The target is the large ribosomal subunit protein eL22 of Schizosaccharomyces pombe: MVKKNTKVSNKYIIDATAAVNDKIFDVAAFEKYLIDRIKVDGKTGNLGSSVVVSREGSSKIAVIAHIDFSGRYLKYLTKKFLKKHSLRDWLRVVSTKKGVYELRYYNVVVGNDEEEQ

The starting design is a 65-residue minibinder: DEYMKRIDAAAEELLNGMPENELFRMVIATFASKGIIQAPEKKERRFFRRNKRKMVRFYAMLMAQ

Folding the sequences together gives this model.
């Protein structure tokens, strides 16, 4: 489907500015979480040069993948991190453009009210 | 670890030491300022009653700086 095995290099950005400004999100802890939890060849702790996780400024994390690596997988790991740190109920991971995700507060009452009222 | 213990203690103090209506108003005002809750008051009160502990805990996280 997608020809990922040739010269594929995907860069993803996770922008946590709002949560960092409110001092409820630890970027360093998130960076370490991604380094520890991203699986390469089915194994964690196996990034090598295939996936590079780095800080970009004070409130953003960059993930550069030289292997097949989906944004959906990154979004999944980000949501798990938010749950682990008791933030998942209040923050959502929003794709703002291709390869860029933002952690945003969202209106939980409106979102929970989607099933007609 | 130590941070989350302080957060939990602060949340418990609020839950036990403040009348519910005052707690509701304080928590909702803060959440609304962040865009977390934006609904008619009846829906806000219902949501608060069902989610009080986790809302007060998050409020404590926001206030801890």
């Amino acid at each position: 489907m997608v020809k990922k095995n040739t010269k594929v290099s995907n860069k993803y950005i996770i922008d946590a500015t709002a949560a960092v400004n409110d001092k409820i999100f630890d970027v360093a802890a998130f960076e370490k979480y991604l380094i520890d939890r991203i699986k390469v060849d089915g194994k964690t702790g196996n990034l090598g040069s295939s996936v590079v996780v780095s800080r970009e400024g004070s409130s953003k994390i960059a993930v550069i993948a030289h292997i097949d690596f989906s944004g959906r997988y990154l979004k999944y790991l980000t949501k798990k991190f938010l749950k682990k740190h008791s933030l998942r109920d209040w923050l959502r991971v929003v794709s703002t453009k291709k390869g860029v995700y933002e952690l945003r507060y969202y209106n939980v009452v409106v979102g929970n009210d989607e099933e007609e009222q | 670890d130590e941070y989350m213990k302080r957060i939990d203690a602060a949340a418990e103090e609020l839950l036990n030491g403040m009348p519910e209506n005052e707690l509701f108003r304080m928590v909702i005002a803060t959440f609304a300022s962040k865009g977390i809750i934006q609904a008619p008051e009846k829906k806000e009160r219902r949501f608060f009653r069902r989610n009080k502990r986790k809302m007060v805990r998050f409020y404590a996280m926001l206030m801890a700086q």

The site centers on a hydrophobic patch formed by the target's W90, Y105, L87 and I24. The binder's F58 touches this whole patch, while its F31, I36 and M55 gather around W90. At the rim, binder K34 and K54 form salt bridges with target D22 and D89. The loop between the binder's second and third helices meets a target loop at V108.

All structures here are computed, and each effect reflects how a structure prediction rates the interface, with nothing measured. Each mutant is built on the best design so far, the incumbent, and compared with it.

The first mutant swaps Q to E at position 38, and computed binding stays about level. This loop glutamine only grazes target N107 and V110, whereas the glutamate rests against V109. The binder also shifts, bringing its K43 to target N112, but the rearrangement yields no net advantage and the starting design stays.

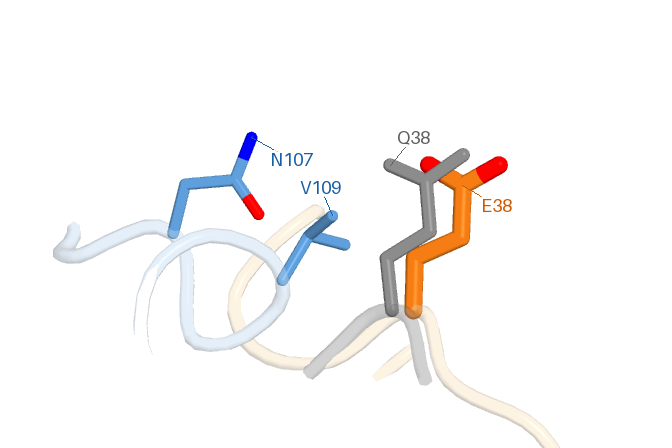
Q to E at position 38, with the old side chain in gray, the new one in orange, and target N107 and V109 in blue. Each close-up shows one of several predicted models, with close polar atoms joined by dashes; a bond that most other predictions lack is treated as absent in the text.

Combining A to G at position 39, P to T at position 40 and E to Q at position 44 sends computed binding up. The new residues only brush target V110, but nearby binder Q38 gains a backbone hydrogen bond with it. Adding glycine and removing proline may let the loop lie along the target, though no swap can be credited alone. This becomes the incumbent.

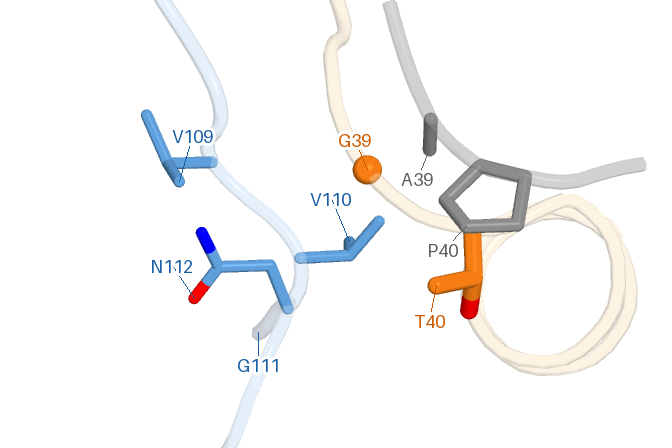
A to G at position 39 and P to T at position 40, beside target V109 through N112.

With I to H at position 37 and F to M at position 47, the design scores below the incumbent. The histidine makes a backbone hydrogen bond with target N107, and position 47, in the third helix, trades target V108 and V110 for V109. The binder moves, and its I36 and Q38 lose their backbone bonds to target V108, a plausible source of the drop.

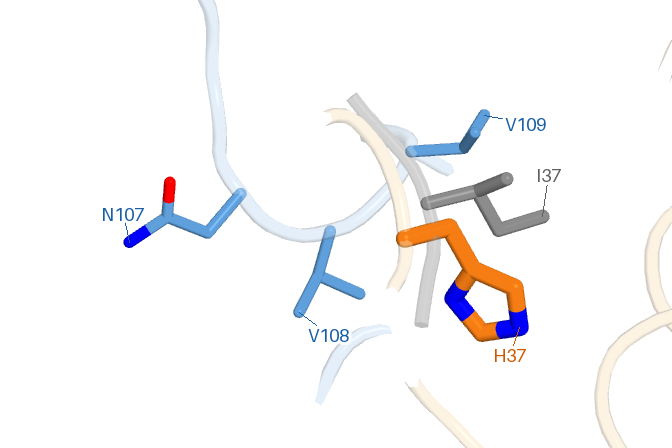
I to H at position 37, with target N107, V108 and V109.

Pairing M to Q at position 4 with K to R at position 43 is predicted to be harmful. Position 4, in the first helix, hardly meets the target either way. The arginine adds a hydrogen bond to target N112, but binder I36 leaves target W90 and binder F58 leaves target L87. A polar gain at the edge seems poor payment for that central packing.

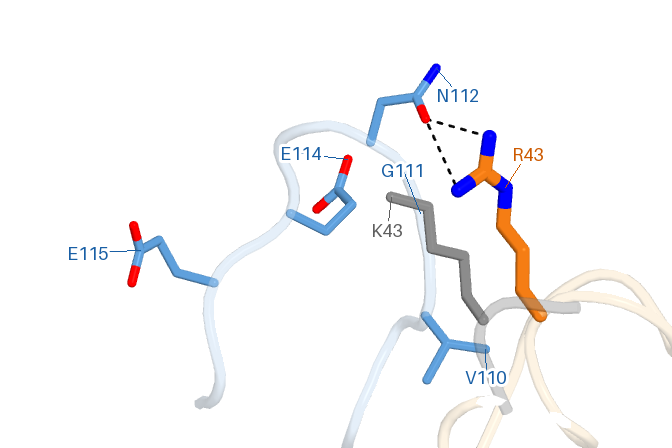
K to R at position 43, near target V110, G111 and N112.

Swapping I to F at position 36, I to V at position 37 and Q to R at position 65 takes computed binding down sharply. In a shifted pose, the phenylalanine lies against target N107 and V109, abandoning isoleucine's place by W90 and Y105. Backbone pairing with target V108 and V110 breaks, and the terminal arginine sits near the like charge of target K23. Any of these could contribute.

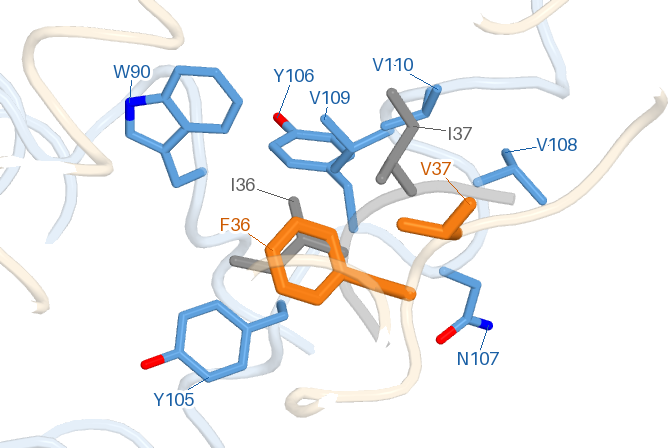
I to F at position 36 and I to V at position 37, with target W90 and Y105 through V110.

A mutant with I to W at position 36 and K to R at position 54 scores far below the incumbent. Tryptophan reaches target D22 and Y105 but gives up W90 and the backbone bond to V108. The arginine turns from target D89 to D113 and E114 as the binder shifts. Like the previous mutant, this suggests that aromatic rings fit poorly at 36, although neither is tested alone.

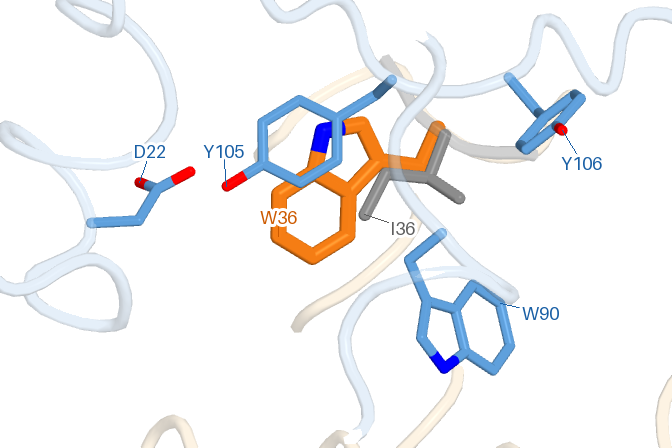
I to W at position 36, among target D22, W90, Y105 and Y106.

K to G at position 43 is favored by the calculation. The lysine, early in the third helix, leans on target V110 and G111, which glycine scarcely touches. Its neighbors gain instead: binder T40 forms a backbone hydrogen bond with target V110, and binder Q38 and Q44 settle against target V109 and V110, respectively. Removing a long side chain probably lets the chains draw closer. This mutant takes over as incumbent.

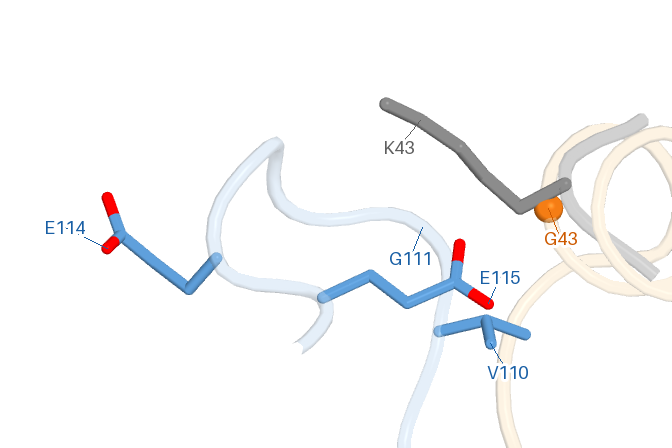
K to G at position 43, with target V110, G111, E114 and E115.

Together, Q to K at position 38 and T to S at position 40 are predicted to be harmless, with no clear benefit. Both loop positions keep their backbone bonds to the target, which need no particular side chain. Serine adds hydrogen bonding to target N112, perhaps too exposed to water to be worth much. The incumbent stays.

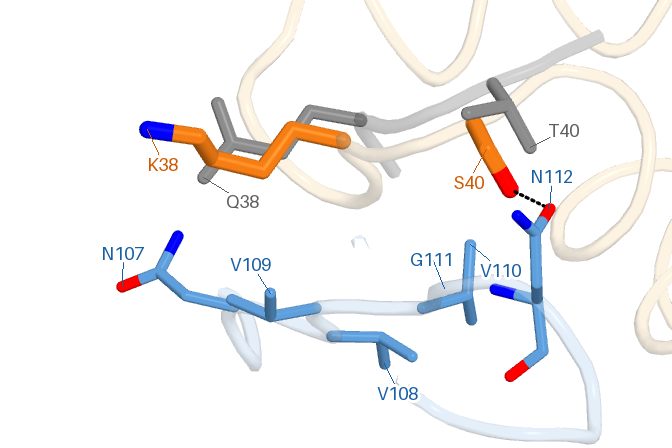
Q to K at position 38 and T to S at position 40, along target N107 through N112.

After G to T at position 35 and I to L at position 37, computed binding goes down. Threonine adds a hydrogen bond to target N107, and leucine keeps isoleucine's contacts with target V108 and V110. The cost may lie elsewhere, since binder Q38, Q44 and F47 lose their respective contacts with target V109, V110 and W90.

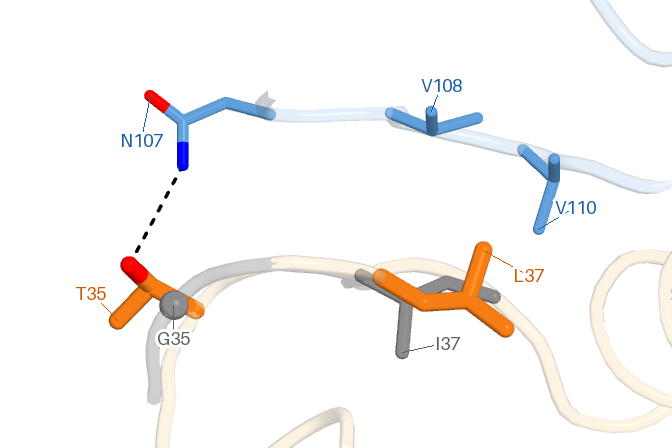
G to T at position 35 and I to L at position 37, with target N107, V108 and V110.

The combination of I to M at position 36 and G to K at position 43 is disfavored. Methionine still reaches target W90 and Y105, and the restored lysine meets target G111, but binder Q38 loses its backbone pairing with target V108 and V110. Lysine is the likelier cause, given that removing it alone raises computed binding.

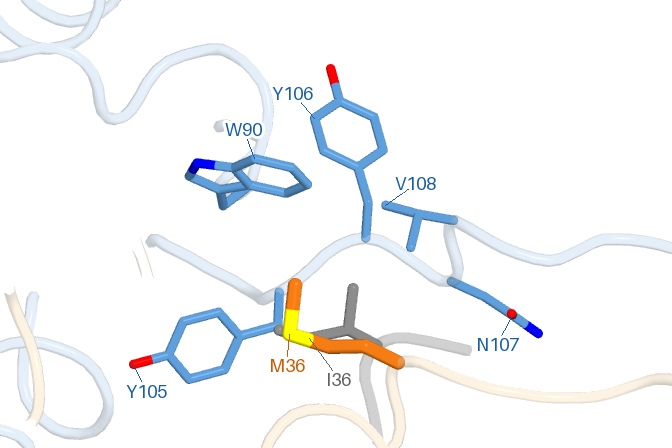
I to M at position 36, beside target W90, Y105 and V108.

On the current incumbent, Q to E at position 38 makes little difference to the prediction. Glutamate keeps glutamine's backbone bonds to target V108 and V110 and its contact with V109. The position appears to work mainly through its main chain, and the swap is not kept.

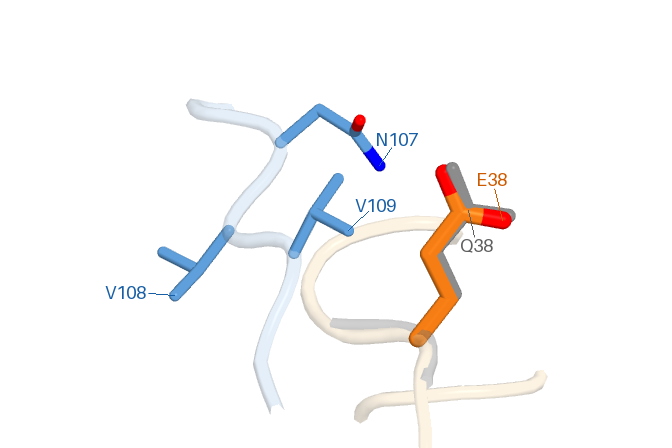
Q to E at position 38, facing target N107, V108 and V109.

Making T to E at position 40 along with F to N at position 47 lowers computed binding. Glutamate preserves threonine's backbone bond to target V110. The small, polar asparagine, however, only skims target V108 and V110, where phenylalanine covers both and reaches W90. Losing that hydrophobic cover is the likelier explanation.

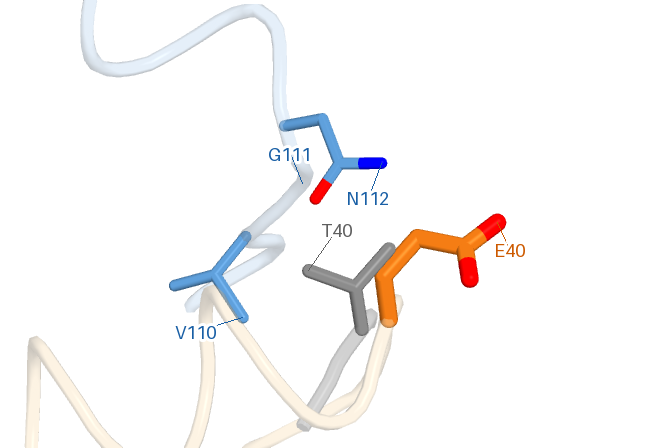
T to E at position 40, with target V110, G111 and N112.

G to N at position 35 scores about even with the incumbent, which stays. The backbone hydrogen bond to target N107 survives, so this loop position does not seem to require glycine. Binder F47 slips off target W90 and binder K54 off target D89, at no evident cost.

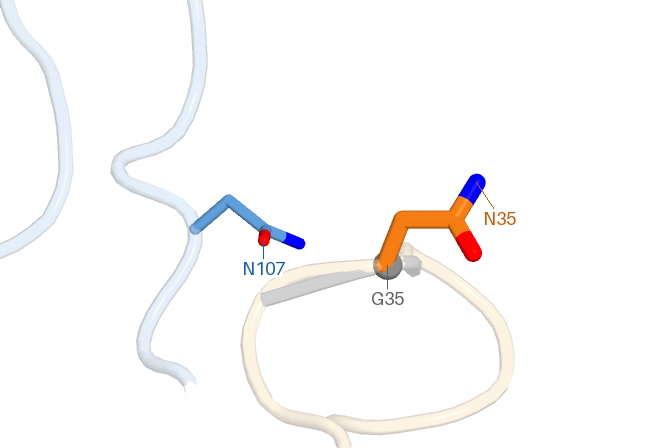
G to N at position 35, next to target N107.

By itself, Q to K at position 38 leaves computed binding essentially unchanged and is not carried forward. Lysine gives up the contact with target V109 but holds the backbone bonds to V108 and V110. Positive, negative and neutral side chains thus fare alike here.

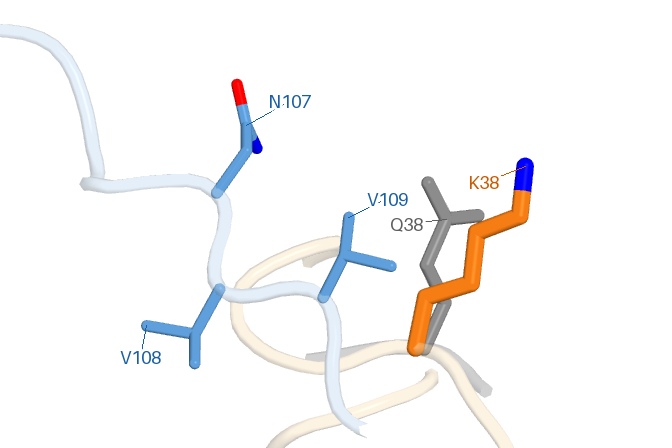
Q to K at position 38, with target N107, V108 and V109.

Changing M to L at position 4, M to V at position 55 and Q to W at position 65 is predicted to be harmful. Leucine remains on the fringe, and valine still touches target W90 from the third helix. Tryptophan loses glutamine's packing and hydrogen bond with target K23. That loss or valine's shorter reach could matter, but the effects cannot be separated.

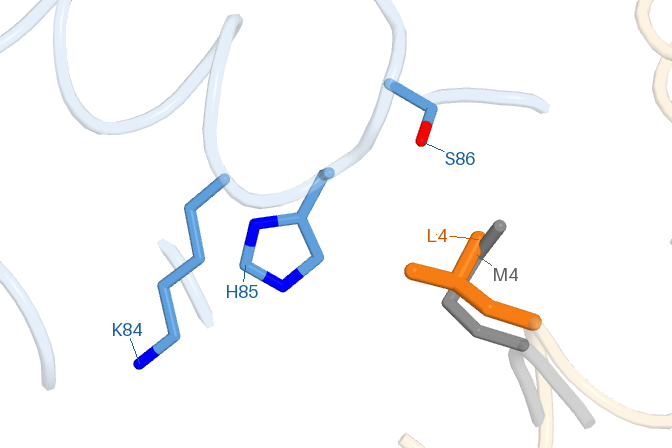
M to L at position 4, near target K84, H85 and S86.

With I to M at position 36 and R to A at position 50, the calculation shows no real preference, and the incumbent remains. Methionine reproduces isoleucine's contacts with target W90, Y105 and V108, while the lost arginine only grazes target E115. A flexible aliphatic chain seems acceptable at 36, which strengthens the case against lysine 43 in the earlier methionine mutant.

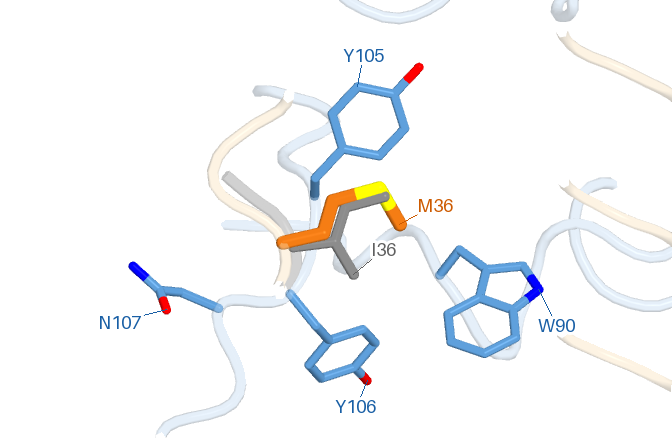
I to M at position 36, with target W90, Y105, Y106 and N107.

Q to E at position 38 plus R to H at position 57 scores slightly above the incumbent and replaces it. Glutamate maintains the loop's backbone pairing, while histidine, in the third helix, loses arginine's hydrogen bond to target S86. Since the glutamate alone is neutral, the small gain may come from histidine or from the combination. The contacts do not explain it.

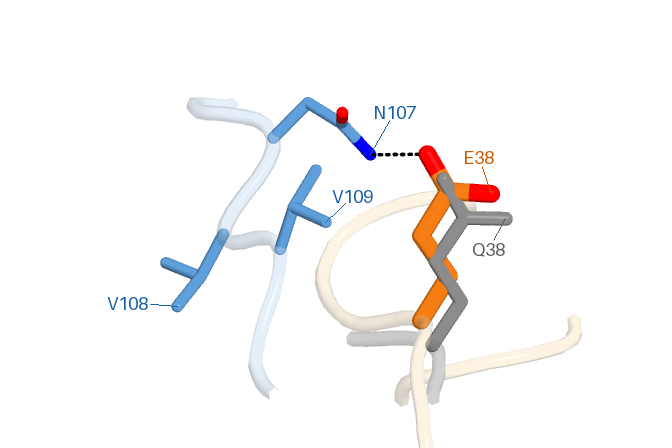
Q to E at position 38, alongside target N107, V108 and V109.

That mutant is the best overall, scoring far above the start with a confidently predicted interface. It carries E38, G39, T40, G43, Q44 and H57: DEYMKRIDAAAEELLNGMPENELFRMVIATFASKGIIEGTEKGQRRFFRRNKRKMVHFYAMLMAQ

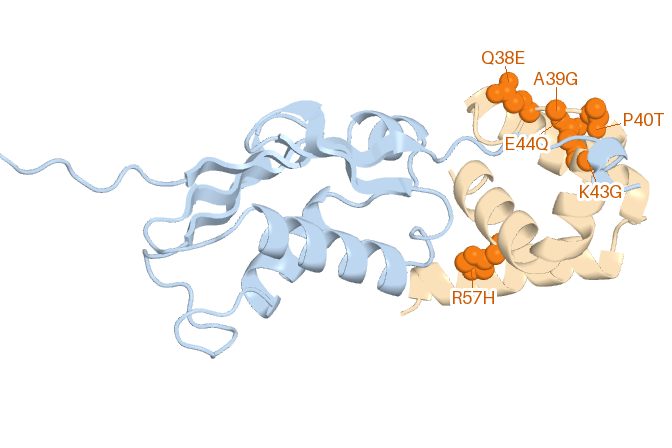
The whole final complex, with the target in pale blue, the binder in pale orange, and side chains that differ from the start as orange spheres.

For this target, the predictions favor a hydrophobic center beside a loop that pairs backbone to backbone. Binder F31, I36, M55 and F58 surround target W90, with I36 and F58 also meeting target Y105. Binder M61 and L62 extend the cover to target L87 and I24, and lysines at 34 and 54 complement target D22 and D89. Several of these positions are never varied, so their roles rest on the modelled contacts.

In the loop, the calculation favors main-chain hydrogen bonds from binder positions 36, 38 and 40 to target V108 and V110. The best-scoring designs have an aliphatic residue at 36, isoleucine at 37, glycine at 39, threonine or serine at 40, glycine at 43 and phenylalanine at 47, while 38 accepts either charge. The predictions argue against long, basic side chains at 43 and, less certainly because other swaps accompany them, against aromatic rings at 36 or a small polar residue at 47. Above all, they disfavor buying extra polar contacts at the edge at the expense of central packing or backbone pairing.